The surface our binder covers lies near the N terminus of the target, where a few β strands and their connecting loops offer a mix of greasy side chains, acidic groups and backbone. The target is RuvA, a subunit of the Holliday junction branch migration complex, from an unclassified Desulfotomaculum.

Here is the target sequence: MISFLKGILDSVQDEIIIMDVNGIGFAVQAGASTIRRMPPTGHEVKLYTYLYSREEGLSLYGFYEQNELEVFRLLIGVAGIGPKAATALLSFLDPEQLKIAVARGDVGTLKQAPGIGKKTAERIILELKEKILKILPSEKAGLTSFNTEGNDALAALVALGYSEAEAQKAIRQVLEKGTATNLTATELVRAALKKMSV

And here is the starting design, an 81-residue minibinder: MSEDEKLRELAQRLVDEVKEEVPDMTERQYRFLIKVLMEIFEELGLTAETLEKRGFDLPFYLRDDDGNLVPMRARLPRRRQ

The predicted pose of the binder on its target:
Amino acid sequence: MISFLKGILDSVQDEIIIMDVNGIGFAVQAGASTIRRMPPTGHEVKLYTYLYSREEGLSLYGFYEQNELEVFRLLIGVAGIGPKAATALLSFLDPEQLKIAVARGDVGTLKQAPGIGKKTAERIILELKEKILKILPSEKAGLTSFNTEGNDALAALVALGYSEAEAQKAIRQVLEKGTATNLTATELVRAALKKMSV
Amino acid sequence: MSEDEKLRELAQRLVDEVKEEVPDMTERQYRFLIKVLMEIFEELGLTAETLEKRGFDLPFYLRDDDGNLVPMRARLPRRRQ
Repeated sequence: MISFLKGILDSVQDEIIIMDVNGIGFAVQAGASTIRRMPPTGHEVKLYTYLYSREEGLSLYGFYEQNELEVFRLLIGVAGIGPKAATALLSFLDPEQLKIAVARGDVGTLKQAPGIGKKTAERIILELKEKILKILPSEKAGLTSFNTEGNDALAALVALGYSEAEAQKAIRQVLEKGTATNLTATELVRAALKKMSV
Repeated sequence: MSEDEKLRELAQRLVDEVKEEVPDMTERQYRFLIKVLMEIFEELGLTAETLEKRGFDLPFYLRDDDGNLVPMRARLPRRRQ
């Protein structure tokens, strides 16, 4: 099956990624979190993909991390969750955040995602409770999870024009080397700028 | 005739139709498309009969001589009148 694609990023428009693989453009539907992680066009990228069959045709869904694809597969197996809702949920909560919400029975957090109501959120918790624990964290999972101050700092650096990847790396380095535990977003931004620029 | 042979013939017909719109398709691209279509048909459990009875959209494009993206369609012209 087509479980991943490796090719040249051709274009991104309206949450569809076109990947050039051996001269063939693959139209890959992706959520905002995956789109933000794309390299510039013309550069190589690898996406983990799922081929979804509908009556009218085939759609290809893509994720930046393998554990995102694995969670997506679990989600679409839950009654009431299609690929659009599953993609939206994974754009709100990464796999580790979803594991926490499921472990805690946190209906409120899950139902904030578009297309997820109370009954569907309860089904997610019940059906994924044990299955999602078997999905290994990606090596990059820790790079995308920050506390509130870290997330605010990330947003500020992106607003200043830095790539999300550069900003995440710099913030993580500051947090790993920090001797104080309560850095504000402003302090994180200042320290991260020093690491990225000189 | 095996189901695999029937599906391969269908995949060849689909790619041949696209080649009419993209005449500079290379032999490498042709073989790659056949391989991809066969993997899709097997994974989804599609039969040649099902695929011949209805069209559906594929998530693939080819560039033509002008650089335009041409969508691949699983909609074959009728072979018998």

Every structure and binding effect we discuss comes from computation, and none has been measured in a laboratory. Each variant is built on the running best and compared with it. At the outset that is the starting design, which cannot be placed on the target with confidence.

We begin with L to M at position 69, in the binder's second strand. This variant is a poorer predicted binder. Methionine is a more flexible hydrophobic residue than leucine, but neither design has a dependable pose, so there are no contacts to explain the difference.

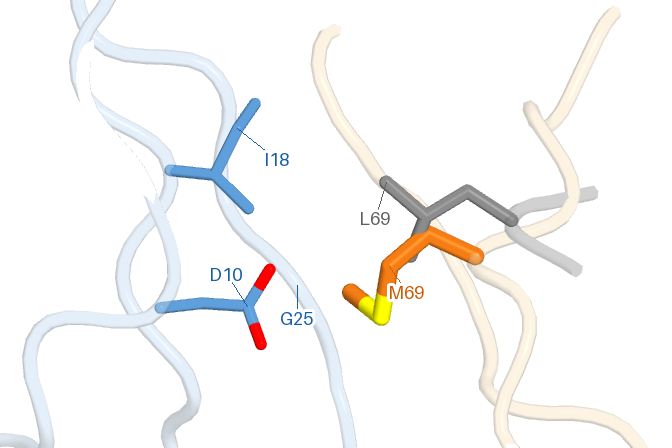
L to M at position 69 near target D10, I18 and G25, with the old side chain gray, the new one orange and target residues blue. Each close-up shows one of several predicted models, with close polar atoms joined by dashes; some don't hold up in repeat predictions, and the text doesn't count them.

Next comes Q to K at position 29, in the second helix, which is predicted to be harmful. A neutral amide gives way to a positive charge. The placement remains uncertain, so we cannot say what that charge meets.

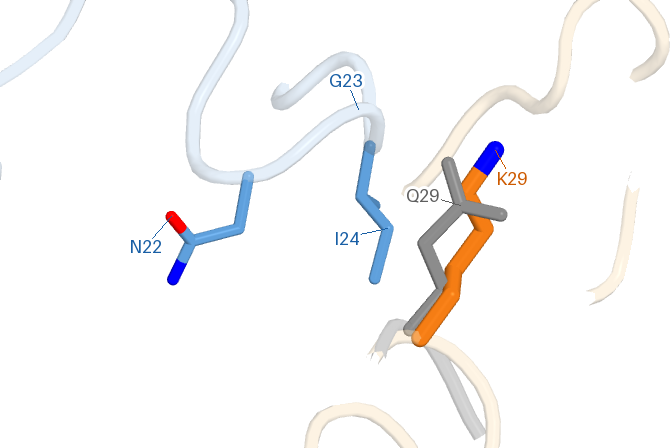
Q to K at position 29, with target N22, G23 and I24.

Further along that helix, E to T at position 43 underperforms in silico. It removes a negative charge and shortens the side chain, and the binder still has no settled position.

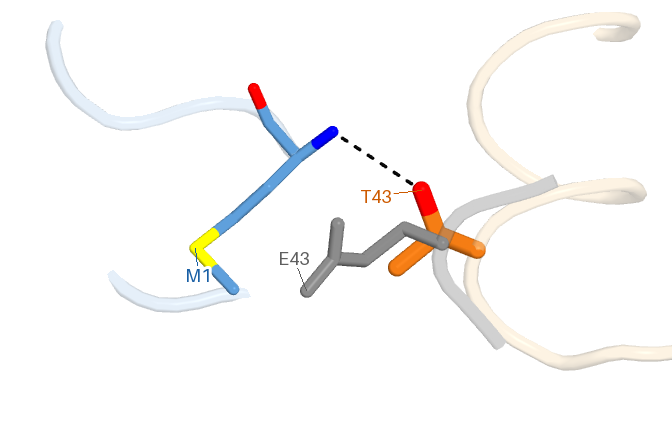
E to T at position 43, with target M1.

With F to W at position 32, also in the second helix, we get a poorer predicted binder. Tryptophan offers more aromatic surface and demands more room, but without a reliable complex we cannot tell whether either matters.

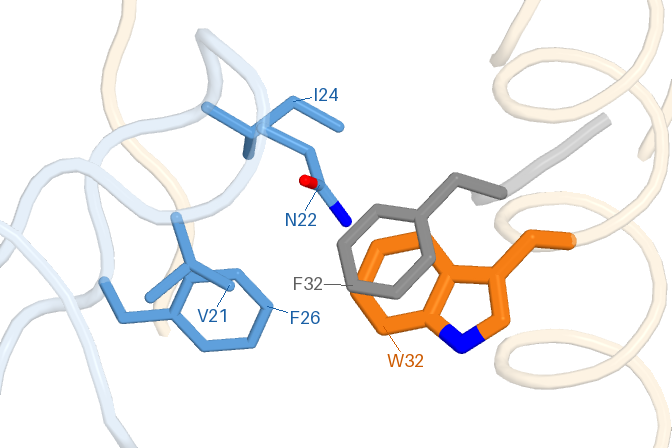
F to W at position 32, with target V21, N22, I24 and F26.

Now E to T at position 43 is paired with D to I at position 57, in the first strand. The combination is predicted to be damaging. Two acidic groups disappear and no trustworthy pose emerges, so the starting design remains the running best.

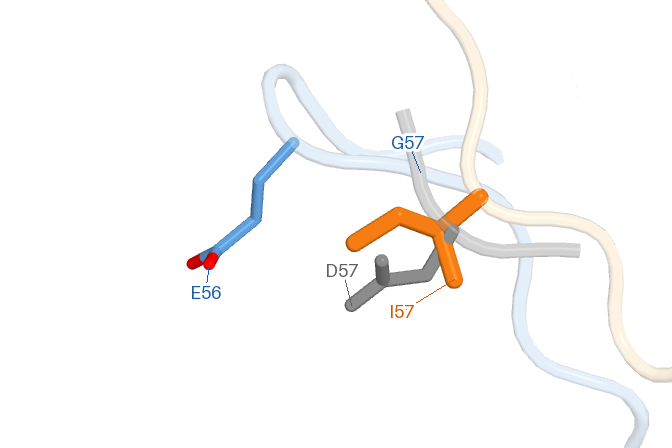
D to I at position 57, with target E56 and G57.

The next variant changes the first strand twice, with L to V at position 58 and R to E at position 63. The modelled interface improves dramatically, and a confident pose appears. Binder V58 rests against target L58, a natural hydrophobic pairing. Binder E63 lies against target G23, and their backbones share a hydrogen bond.

Notice that E63 also sits close to target D20, an acid beside an acid, so charge matching is no obvious explanation. Because the substitutions arrive together, neither can take the credit. Both are carried forward in the new running best.

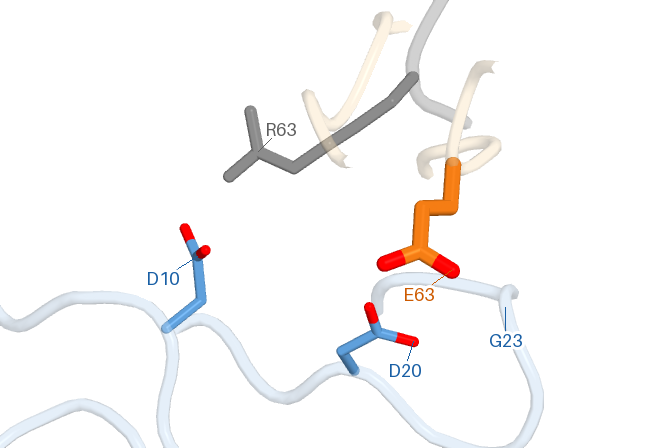
R to E at position 63, with target D10, D20 and G23.

On this background, E to S at position 39 together with E to K at position 63 is predicted to be severely damaging. Binder E39, in the second helix, had touched target M1 and hydrogen bonded to its backbone, and E63 had bonded to target G23. Now the whole pose becomes uncertain. Serine may be too short to reach M1, though this variant alone cannot separate the two effects.

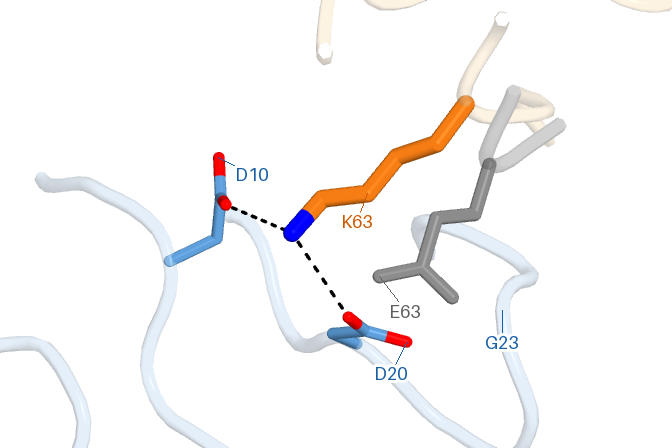
E to K at position 63, with target D10, D20 and G23.

Combining E to K at position 42 with F to Y at position 56 gives a far poorer predicted binder. Beforehand, the helical E42 only grazes target M1, and F56, in the first strand, only brushes target L58. After the charge reversal and the added hydroxyl, the binder can no longer be placed reliably. Such faint contacts do not account for so large a loss.

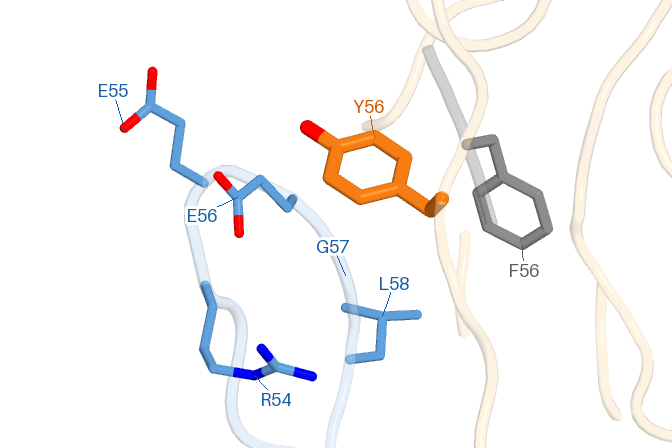
F to Y at position 56, with target R54, E55, E56, G57 and L58.

Within the second helix, we try F to Y at position 32 and L to D at position 44. The variant underperforms badly in silico and loses its defined pose. Binder F32 had nestled among target V21, N22, I24 and F26, while L44 had lightly touched target S53 and L58. Both substitutions bring polar groups toward largely greasy surroundings, where shedding water is costly, so either could be responsible.

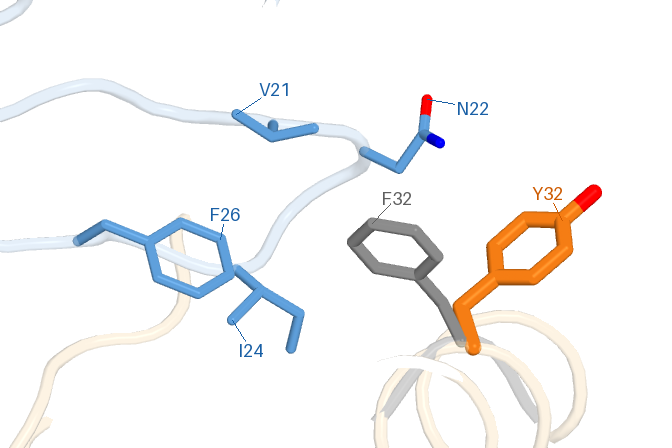
F to Y at position 32, laid onto the earlier design's pose, with target V21, N22, I24 and F26.

With Q to V at position 29 and L to F at position 69, the modelled interface deteriorates sharply. Binder Q29 had lain against target G23 and I24 and hydrogen bonded to the backbone of G23. Valine has no polar group for that bond, and merely skims target N22 and I24. Binder F69 meets the same target residues as the leucine did: D10, D20 and G25.

Elsewhere, binder L44 settles against target L51 and L58, but binder R28 loses its contact with target N22, and binder E63 no longer nestles against G23. A loosened hold on this target loop is a plausible cause, although neither substitution is isolated.

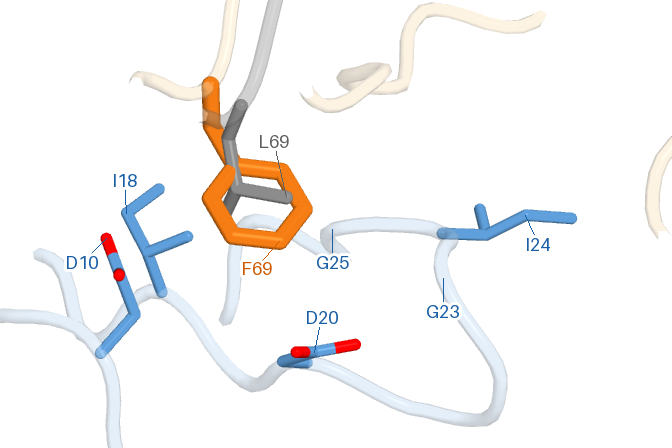
L to F at position 69, with target D10, I18, D20, G23, I24 and G25.

E to V at position 39 along with F to V at position 56 is predicted to be very harmful. Valine cannot supply the side-chain hydrogen bond that binder E39 made to target M1, and it offers less surface than F56, which just reached target L58. The placement becomes unreliable. Both positions have now been changed in other losing pairs, but neither on its own.

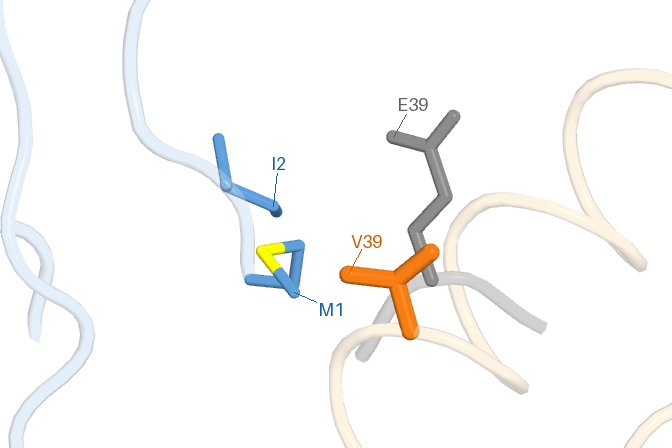
E to V at position 39, with target M1 and I2.

A single substitution, D to M at position 57, yields a much poorer predicted binder with no dependable pose. The aspartate had no consistent contact with the target, so the contacts leave this unexplained. Perhaps it supports the binder's own shape around the first strand.

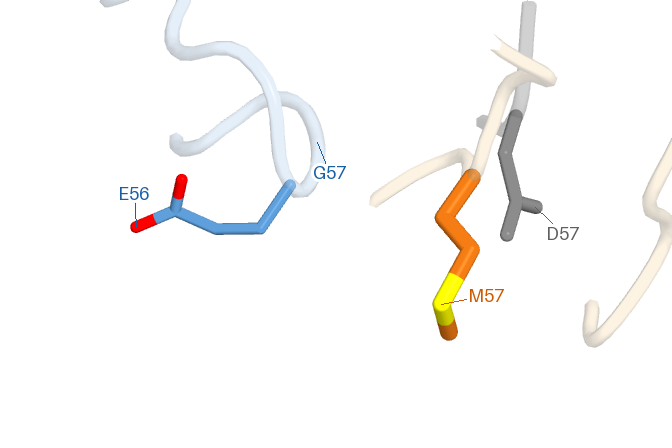
D to M at position 57, with target E56 and G57.

Next door, V to F at position 58 outperforms the running best in silico. The valine reached only target L58, whereas the phenylalanine keeps that contact and extends to target F26. The likely reason is that a broad aromatic ring covers more of this hydrophobic patch. This substitution stands alone, so it earns the credit, and the running best now carries F58 and E63.

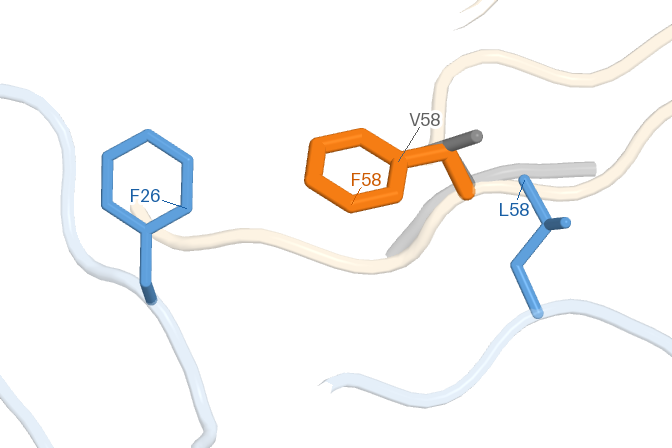
V to F at position 58, with target F26 and L58.

We return to E to T at position 43, and here it is predicted to be tolerated, with no real gain. The glutamate lay against target M1 and L51. Threonine keeps the L51 contact and trades the packing against M1 for a hydrogen bond to its backbone, apparently an even exchange. The same substitution was unfavorable in the starting design, so background matters. The running best keeps E43.

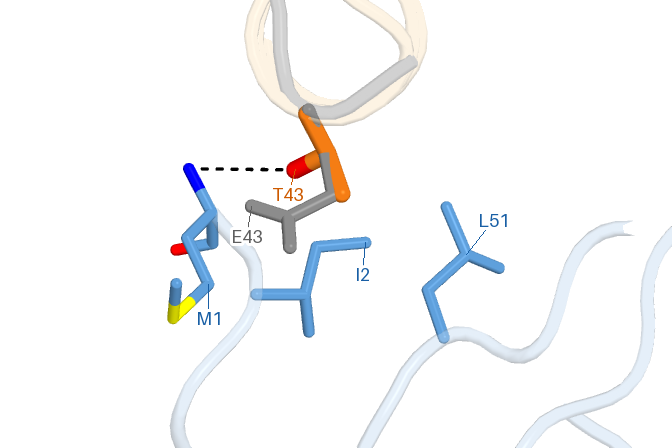
E to T at position 43, with target M1, I2 and L51.

E to D at position 42 is predicted to be harmless, leaving things about level. Neither acid contacts the target steadily here, and the charge is preserved. Nearby, binder E39 gains a contact with target I2 while binder I40 loses one. The substitution is not kept.

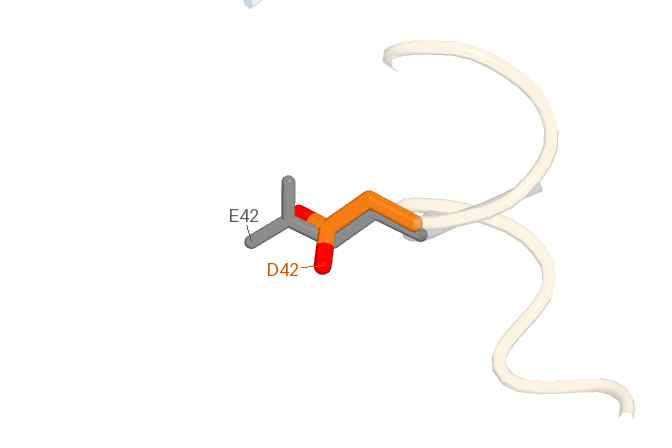
E to D at position 42, with no target residue close enough to be drawn.

Now take E to K at position 63 by itself. The modelled interface is essentially no better or worse. Lysine replaces the like-charge pairing with a salt bridge to target D20, and retains both the backbone hydrogen bond and the packing with target G23.

Why does a salt bridge buy nothing? Possibly water screens these charges, and the backbone pairing matters more. The result also casts suspicion on the serine at position 39 in the earlier pair, although that background had V58. The running best retains E63.

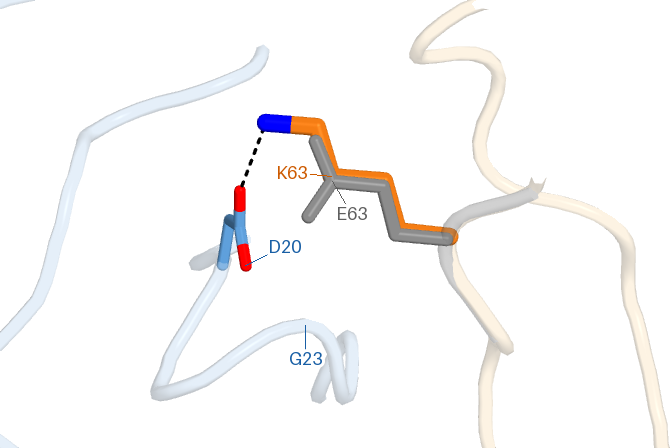
E to K at position 63, with target D20 and G23.

Q to K at position 12, joined with E to K at position 63, performs about the same as the running best in silico. Position 12, in the first helix, has no stable target contact with either residue. Binder K63 again bridges to target D20 and keeps its hold on G23, again without benefit. Neither substitution is carried forward.

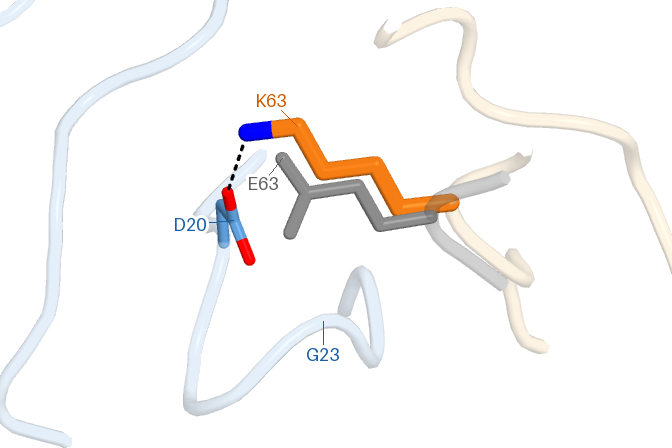
E to K at position 63 in the double variant, with target D20 and G23.

R to N at position 54, in the third helix, together with D to V at position 57, is predicted to be highly damaging. Binder R54 had no lasting target contact and D57 only grazed target L58, yet the pose is no longer reliable. The contacts offer little explanation, though the loss echoes what methionine did at position 57.

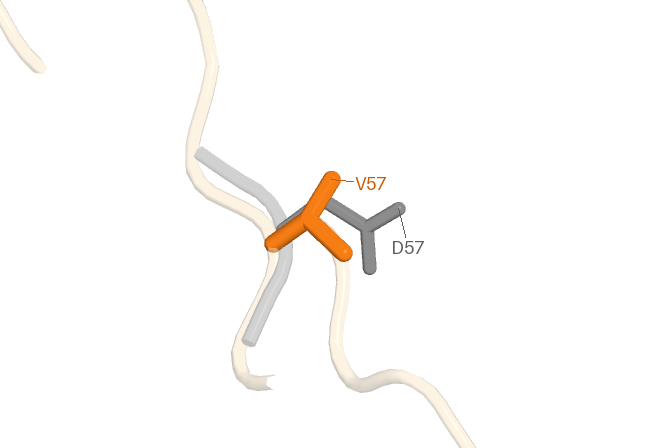
D to V at position 57, with no target residue close enough to be drawn.

The overall best design therefore differs from the start by L to F at position 58 and R to E at position 63. It is a far better predicted binder, with a confidently modelled interface.

Its sequence is: MSEDEKLRELAQRLVDEVKEEVPDMTERQYRFLIKVLMEIFEELGLTAETLEKRGFDFPFYLEDDDGNLVPMRARLPRRRQ

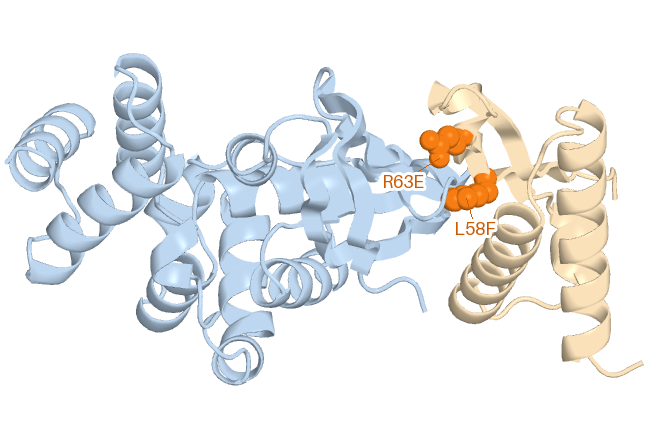
The whole final complex, with the target pale blue, the binder pale orange and the side chains that differ from the start as orange spheres.

So what does this target want from a binder? The predictions favor hydrophobic cover for target I24, F26, L51 and L58. From the second helix, binder F32 sits among target V21, N22, I24 and F26, while binder L33, V36 and I40 reach I24, F26, and I2 and L51, respectively. From the first strand, binder F56 and F58 meet target L58, and F60 meets I24. The clearest evidence is at position 58, where phenylalanine also reaches target F26 and is preferred to valine.

Around that core, the predictions favor hydrogen bonds to the target's backbone. Binder Y61 and E63 pair their backbones with target G25 and G23, and Q29 also bonds to G23. Position 63 accepts glutamate or lysine, and position 43 accepts glutamate or threonine in the final background. At the rim, binder R28 touches target N22, L69 touches target D10, and R78 forms a salt bridge with target E55, though the value of these contacts is not established.

The predictions argue against a hydrophobic residue in place of binder D57, however little it touches. More tentatively, since the evidence comes from paired substitutions or uncertain poses, they favor keeping Q29 and E39 for hydrogen bonding, and avoiding added polarity at F32, L44 and F56.